Interface mutations in a minibinder against an alphaproteobacterial HPt domain-containing protein

The surface covered by the binder was a largely helical face of an HPt domain-containing protein from Alphaproteobacteria. It ran from a leucine-bearing loop near the amino terminus, along a helix presenting leucine, isoleucine and tyrosine, to a neighbouring helical stretch with glycine, asparagine, threonine and phenylalanine. All structures and binding effects described here were predicted computationally, and none was measured.

Target sequence: MPALESPLDLSAIKASYMVSLREDLSALEGLQSEVDFGFAEDRTYEELRRIAHVQAGNAATFGFSALGDVARAVDIDLSDKNRASEALLALLAAWREQLQRACQTY

Starting binder, 67 residues: QTVREFDELVDKLGQMVLDRARPDGPKERVADRLMNMVNFLAKLIDSPDLIERLYARFRELAQEILQ

Modelled complex:
Amino acid sequence: MPALESPLDLSAIKASYMVSLREDLSALEGLQSEVDFGFAEDRTYEELRRIAHVQAGNAATFGFSALGDVARAVDIDLSDKNRASEALLALLAAWREQLQRACQTY
Amino acid sequence: QTVREFDELVDKLGQMVLDRARPDGPKERVADRLMNMVNFLAKLIDSPDLIERLYARFRELAQEILQ
Repeated sequence: MPALESPLDLSAIKASYMVSLREDLSALEGLQSEVDFGFAEDRTYEELRRIAHVQAGNAATFGFSALGDVARAVDIDLSDKNRASEALLALLAAWREQLQRACQTY
Repeated sequence: QTVREFDELVDKLGQMVLDRARPDGPKERVADRLMNMVNFLAKLIDSPDLIERLYARFRELAQEILQ
């Protein structure tokens, strides 16, 4: 059966974006656990950066400017192939909080 | 979905990107946001012809912004 057969319009696009944010939140919680417990690998940081980069590019357009700002800070922090630091841990906590708020659009 | 309706949707989404750009921000950041939007939308479109059309229209917008 075709999975996405609704007409492509602004409402469908916004709904798809919200689905992607909820998936990102689930992924971020797992990836942050890997960082927190010292099990992070290169793929962990690569995936964190990938998610952050996409949100930095699109979140403000969909009305989530605070989320976009913190995601950009994470993307920049990881641009030099950096690893866990106090700065990164603080950014990840702020990012998770903003992502949670965006996913709770009342 | 007609090509006309697709073009109208693409133009509206491009305007949303521009409306949410900071007026004092770098023009390159606005162009990057247009391309990020294109990449997101391309995941929702199954037609290669429409994907090509989407890229062409957003490239035009990005060029206009960068002059």

Each mutant was made from the incumbent, the best design up to that point, and compared with it. All mutations were in the binder.

Changing glutamine 1 to tryptophan and leucine 9 to tyrosine gave a much lower predicted affinity. Gln1, at the binder's amino terminus, had hydrogen-bonded to the backbone of target Leu8, while Leu9 in helix 1 lay against target Leu8, Asp9, Leu10 and Ile13. The mutant could not be placed reliably on the target. Bulky rings may have fitted this region poorly, but the two effects could not be separated.

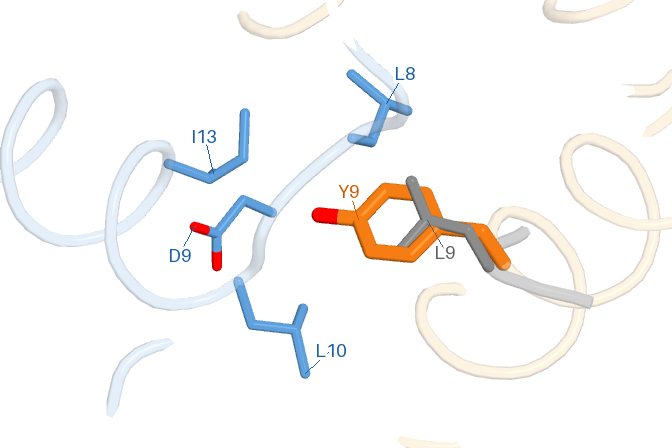
Leucine 9 to tyrosine beside target Leu8, Asp9, Leu10 and Ile13, with the old side chain in gray, the new one in orange and target residues in blue. Only one of the repeated predictions is pictured each time, with dashes for its possible hydrogen bonds; the description keeps to bonds found in a majority of the models.

With lysine 12 to glutamine and methionine 16 to glutamine, both in helix 1, the binder was far less likely to bind, by the model. Both original residues had rested on target Leu10, and Met16 also reached target Thr61. No dependable complex emerged. Exchanging methionine's flexible thioether for a polar amide plausibly weakened a hydrophobic contact, although the pair did not isolate that change.

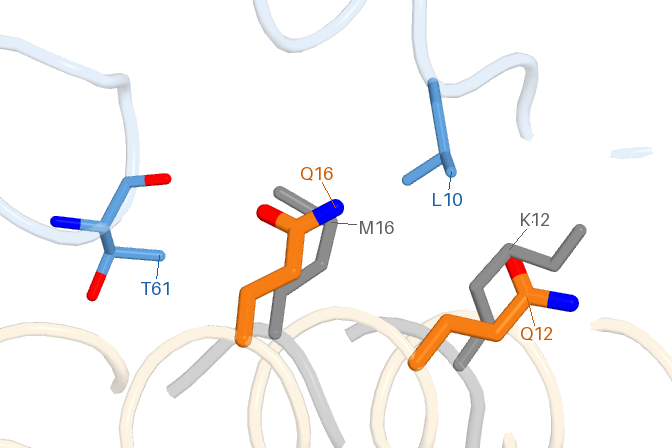
Methionine 16 to glutamine and lysine 12 to glutamine, with target Leu10 and Thr61.

Mutating arginine 22 to glutamine and arginine 29 to glutamine lowered predicted affinity sharply. Arg22, in the loop after helix 1, had formed a salt bridge with target Asp69, whereas Arg29 in helix 2 sat near the like charge of target Arg72. The mutant's binding mode was uncertain. Losing the salt bridge may have cost more than any relief of repulsion returned.

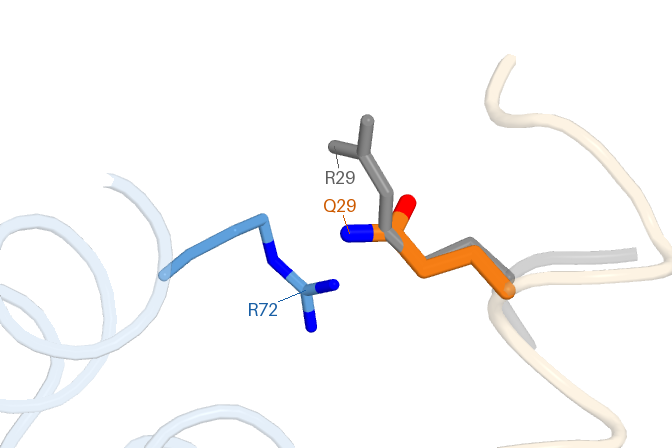
Arginine 29 to glutamine, with target Arg72.

The single mutation of asparagine 36 to serine, in helix 2, made predicted affinity much higher. Like the asparagine, Ser36 sat against target Gly57, and it added a backbone-mediated hydrogen bond with target Asn58. Binder Lys12 meanwhile loosened from target Leu10. Glycine lets a neighbouring helix approach closely, so a small polar side chain probably suited this spot better than the larger amide. This mutant became the incumbent.

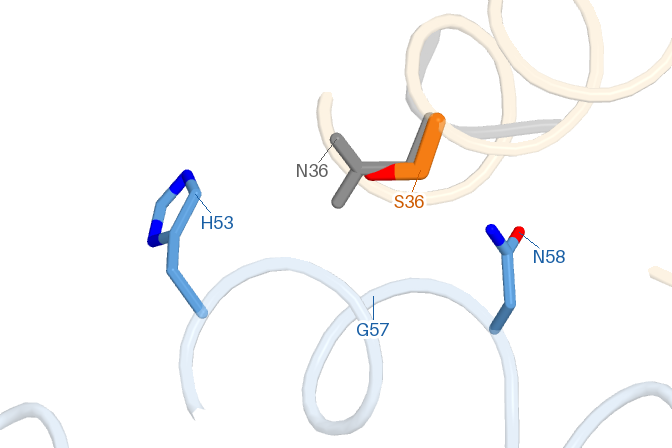
Asparagine 36 to serine, with target His53, Gly57 and Asn58.

A mutant combining glutamine 1 to tryptophan with valine 17 to leucine was much less likely to bind, by the model. In the incumbent, Gln1 bonded to the backbone of target Leu8, and Val17 in helix 1 only grazed target Thr61. The new side chains could not be located with confidence. Tryptophan at position 1 had now appeared in two unfavourable pairs, which cast suspicion on it without clearing Leu17.

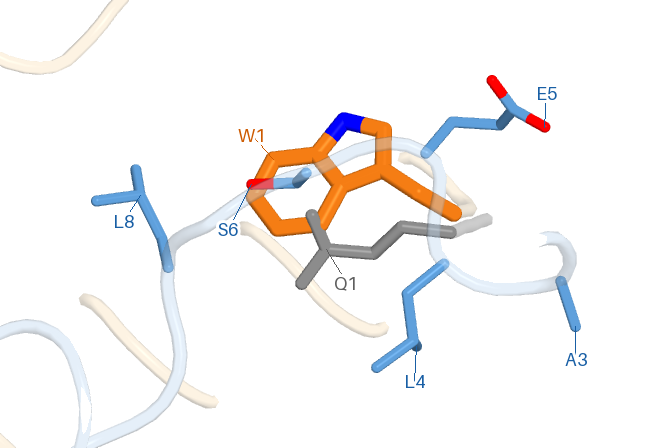
Glutamine 1 to tryptophan, with target Ala3, Leu4, Glu5, Ser6 and Leu8.

Lysine 12 to glutamate left predicted affinity essentially unchanged. Either side chain made only glancing contact with target Leu10. Tolerance of a full charge reversal suggested that this position lay at the rim of the interface and contributed little. The incumbent kept its lysine.

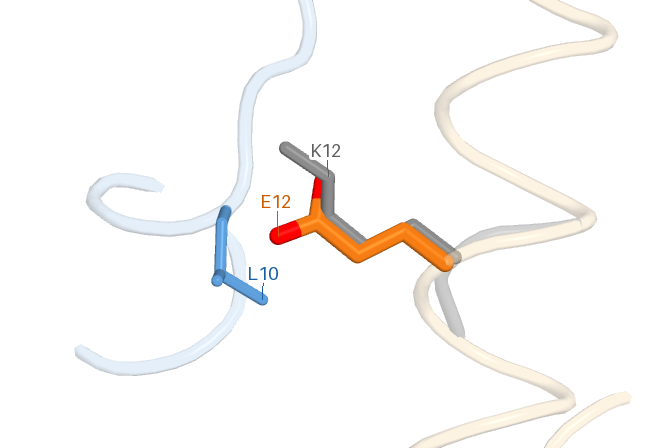
Lysine 12 to glutamate, with target Leu10.

After arginine 33 to valine and leucine 50 to alanine, predicted affinity was much lower. Arg33 in helix 2 had skimmed target Ala56, Gly57, Asn58 and Ala60, and Leu50 in helix 3 had just reached target Leu4. No reliable complex was obtained, which such light contacts did not readily explain. Valine's modest helix propensity, or lost packing within the binder at position 50, may have contributed.

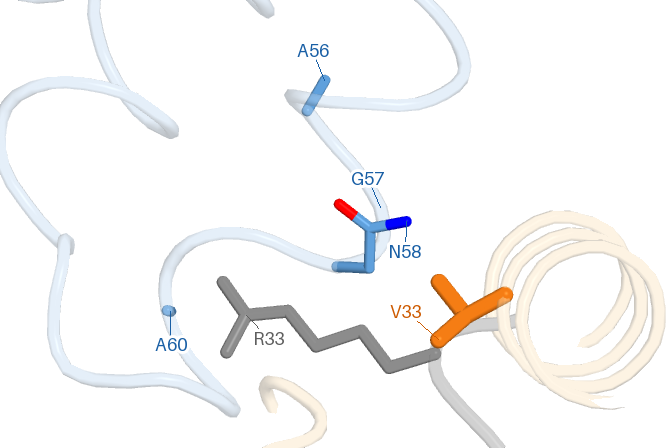
Arginine 33 to valine, with target Ala56, Gly57, Asn58 and Ala60.

For methionine 16 to lysine, predicted affinity was far lower. Met16 had spanned target Leu10 and Thr61, and the mutant had no trustworthy bound arrangement. Lysine is similarly long and flexible, but its terminal charge is costly to shield from water. Together with the earlier glutamine variant, this pointed to a need for a nonpolar side chain here.

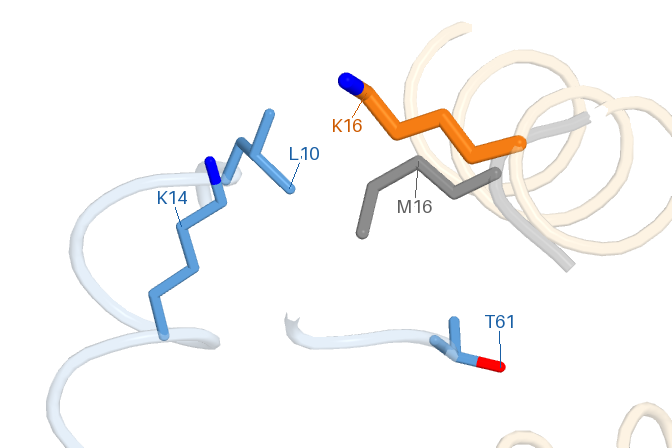
Methionine 16 to lysine, laid onto the incumbent's pose, with target Leu10, Lys14 and Thr61.

Pairing arginine 29 to glutamate with methionine 37 to phenylalanine left the binder about as likely to bind, by the model. Arg29 had pressed against the like-charged target Arg72, which Glu29 hardly reached. In helix 2, Phe37 preserved methionine's backbone hydrogen bond with target Asn58 and its contacts with target Thr61 and Phe62, while binder Leu9 drew away from target Asp9 and Ile13. The mutations may have been individually neutral or may have offset each other, and neither was kept.

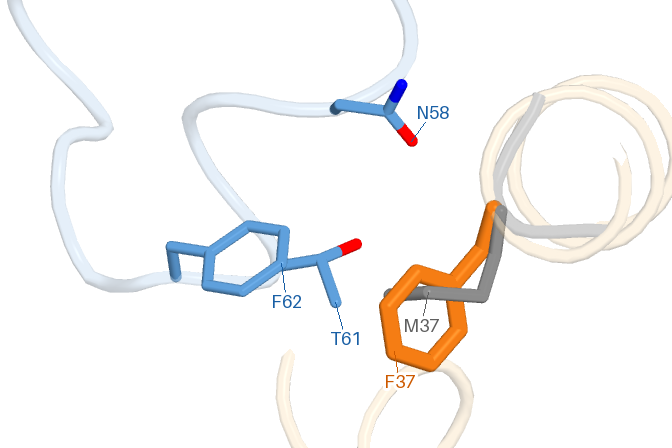
Methionine 37 to phenylalanine, with target Asn58, Thr61 and Phe62.

Isoleucine 45 to phenylalanine, together with leucine 50 to phenylalanine, made predicted affinity far lower. Ile45, in the loop after helix 2, had brushed target Leu8, whereas Phe45 lay against both target Leu4 and Leu8. Phe50 lacked leucine's faint contact with target Leu4, and binder Ser36 lost its backbone hydrogen bond with target Asn58. Extra bulk at the edge may have shifted the binder at the expense of the centre.

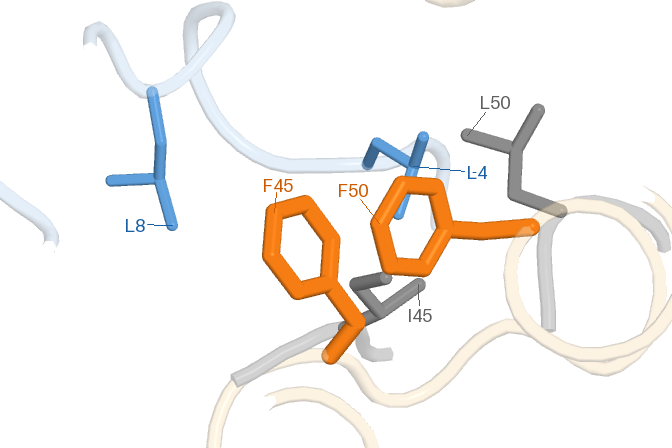
Isoleucine 45 to phenylalanine and leucine 50 to phenylalanine, with target Leu4 and Leu8.

With arginine 20 to serine and glycine 25 to alanine, predicted affinity was higher. Arg20 in helix 1 had rested on target Ala60 and Thr61 and hydrogen-bonded to their backbones, while Ser20 kept only the packing with Ala60. Loop position 25 had no persistent target contact in either form, but binder Arg33 settled onto target Gly57. The contacts did not clearly explain the gain; a smaller residue at 20 or a stiffer loop could have helped. Both mutations were carried forward.

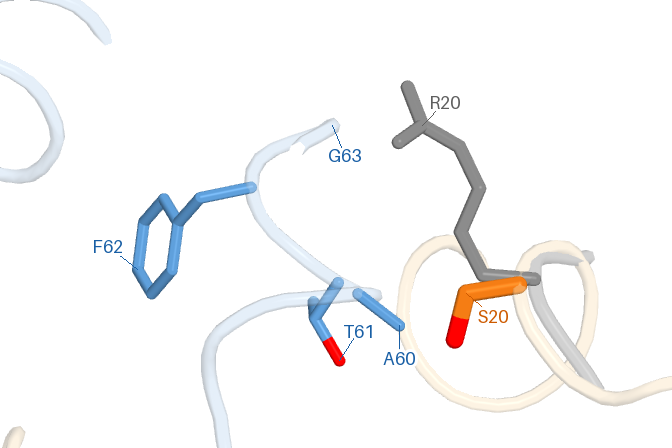
Arginine 20 to serine, with target Ala60, Thr61, Phe62 and Gly63.

Phenylalanine 40 to tryptophan, combined with leucine 50 to alanine, made no appreciable difference to predicted affinity. Phe40 in helix 2 had covered target Ser16, Tyr17 and Phe62, and Trp40 extended to target Ile13 as well. Binder Met37 gained contact with target Asn58, but Ser36 lost its backbone hydrogen bond there, Leu44 left target Leu8, and position 50 no longer grazed target Glu5. The incumbent was retained. Tolerance of Ala50 here suggested that Val33 had been the larger problem in the earlier pair.

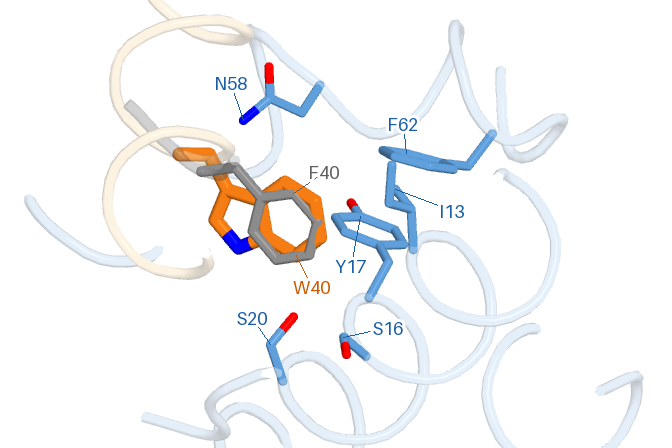
Phenylalanine 40 to tryptophan, with target Ile13, Ser16, Tyr17, Ser20, Asn58 and Phe62.

The mutant carrying glutamate 8 to arginine and lysine 12 to glutamate roughly matched the incumbent in predicted affinity. Binder position 8, in helix 1, made no lasting target contact with either residue, and Glu12 touched target Leu10 more lightly than lysine had. Charge along this edge again seemed to matter little, and the mutations were not retained.

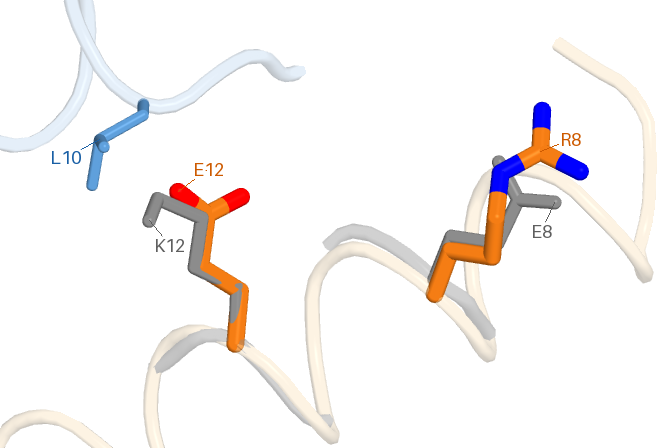
Lysine 12 to glutamate and glutamate 8 to arginine, with target Leu10.

Introducing leucine 9 to isoleucine and arginine 33 to proline made the design far less likely to bind, by the model. Of leucine's partners, Ile9 kept only target Leu8, and Pro33 merely skimmed target Gly57 and Asn58, where arginine had rested on Gly57. Binder Phe6 and Leu13 picked up target Leu8 and Leu10, respectively, while Arg29 left target Arg72. Proline lacks the amide hydrogen needed within a helix, so distortion of helix 2 was a plausible cause.

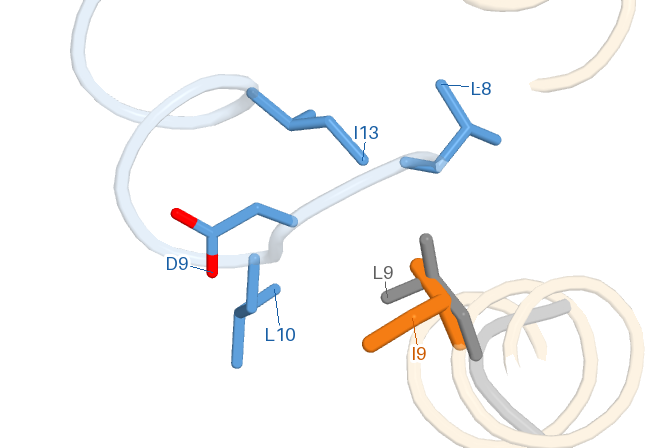
Leucine 9 to isoleucine, with target Leu8, Asp9, Leu10 and Ile13.

Valine 38 to alanine and aspartate 46 to leucine together made the design more likely to bind, by the model. Neither position, in helix 2 and the following loop respectively, held a consistent target contact before or after. Elsewhere, binder Gln1 and Arg29 gained hydrogen bonds to the backbones of target Leu8 and Ala56, and Leu13 reached target Leu10, although Ile45 withdrew from target Leu8. The benefit was presumably indirect, perhaps through the seating of the helices. This mutant became the incumbent.

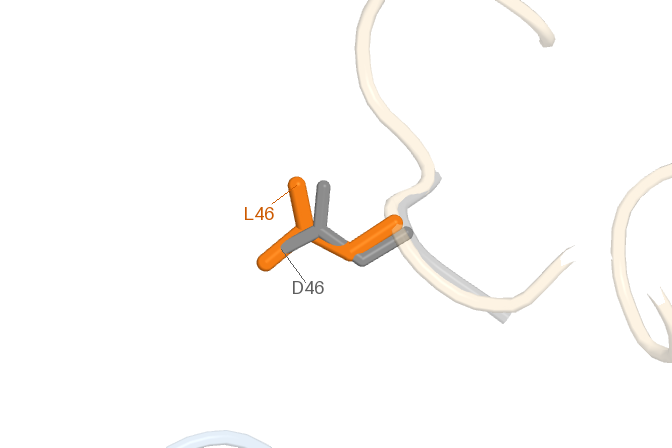
Aspartate 46 to leucine, with no target residue near enough to be drawn.

For glutamine 1 to valine with leucine 9 to isoleucine, predicted affinity was about the same. Val1 gave up the hydrogen bond to target Leu8 and only brushed target Glu5 and Ser6, while Ile9 kept all of leucine's partners. Binder Phe6 met target Leu8 as Leu44 left it, Leu13 reached target Phe62, and Leu46 formed a backbone hydrogen bond with target Glu5. Isoleucine thus seemed acceptable, which further implicated Pro33 in the earlier loss. The incumbent stood.

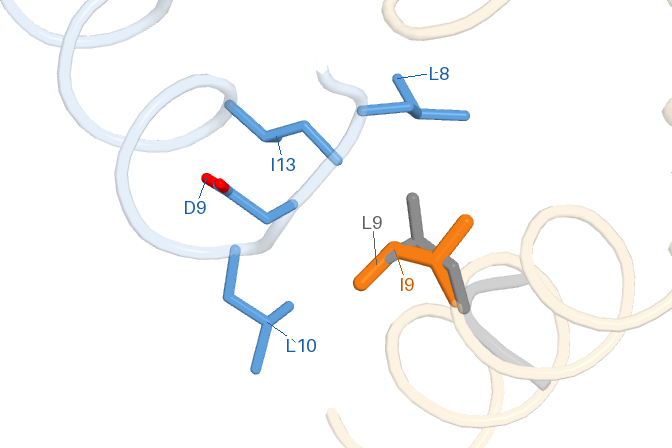
Leucine 9 to isoleucine, with target Leu8, Asp9, Leu10 and Ile13.

Leucine 9 to serine, paired with serine 20 to lysine, lowered predicted affinity. Ser9 held target Leu8 but not Asp9, Leu10 or Ile13, and Lys20 leaned on target Thr61 instead of Ala60. Binder Phe6, Leu13 and Ile45 closed around target Leu8, while Gln1, Arg29 and Arg33 lost their hydrogen bonds to the target backbone. Serine was probably too small and polar for this hydrophobic patch, though lysine may have shared the cost.

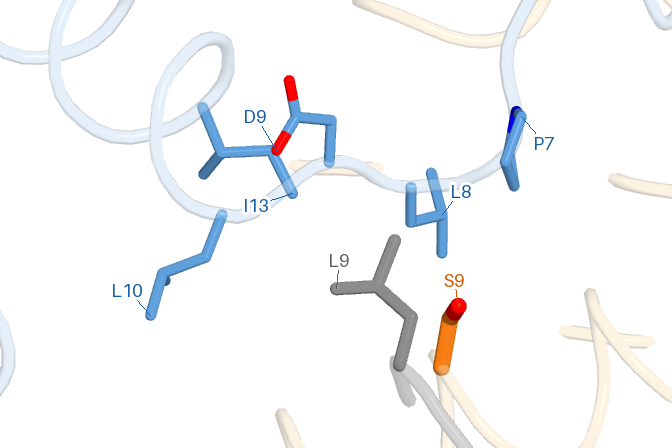
Leucine 9 to serine, with target Pro7, Leu8, Asp9, Leu10 and Ile13.

Changing valine 17 to histidine and leucine 41 to valine left predicted affinity much lower. His17 replaced valine's packing against target Thr61 with a hydrogen bond. Leu41 in helix 2 had lain on target Ile13, but the shorter valine scarcely reached it or target Leu8. Binder Arg33 lost its hydrogen bonds to target Gly57 and Thr61, took over Arg29's bond to target Ala56, and approached the like charge of target Arg72. Either this rearrangement or the thinner packing could have been responsible.

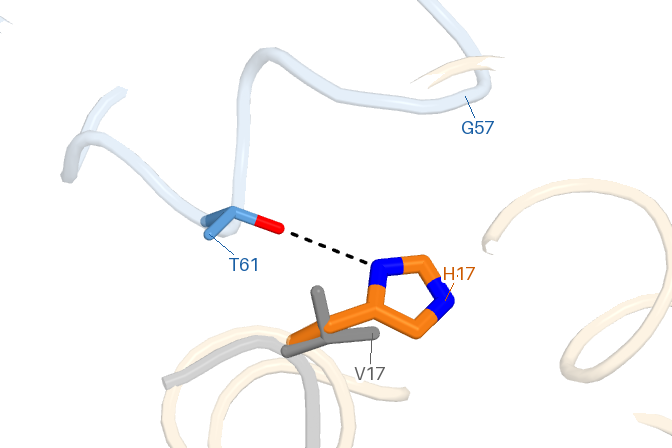
Valine 17 to histidine, with target Gly57 and Thr61.

The best design overall carried asparagine 36 to serine, arginine 20 to serine, glycine 25 to alanine, valine 38 to alanine and aspartate 46 to leucine. Its predicted affinity was far higher than that of the starting binder, and its interface was modelled with confidence.

Final binder: QTVREFDELVDKLGQMVLDSARPDAPKERVADRLMSMANFLAKLILSPDLIERLYARFRELAQEILQ

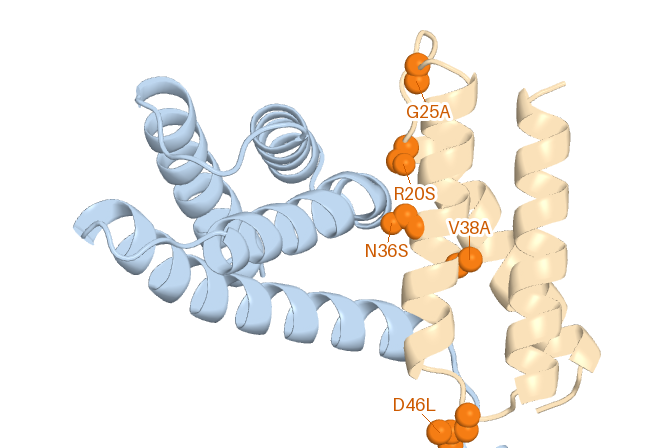
The whole final complex, with the target in pale blue, the binder in pale orange and side chains that differ from the start as orange spheres.

The predictions favoured a binder with a nonpolar face across helices 1 and 2. Aliphatic residues at 9, 13, 41 and 44 covered the patch around target Leu8, Leu10 and Ile13, while Met16, Val17 and Met37 surrounded target Thr61 and an aromatic residue at 40 lay over target Tyr17 and Phe62. Isoleucine at 9, phenylalanine at 37 and tryptophan at 40 appeared tolerable. The clearest gain came from a small polar serine at 36, opposite target Gly57 and Asn58, with Arg29 and Arg33 supplying hydrogen bonds nearby. Charge at binder positions 8 and 12 mattered little. The predictions disfavoured lysine at 16 and, on the weaker evidence of paired mutations, glutamine at 16, tryptophan at 1, tyrosine or serine at 9, larger residues at 17, valine or proline at 33, valine at 41, phenylalanines at 45 and 50, and joint removal of the arginines at 22 and 29.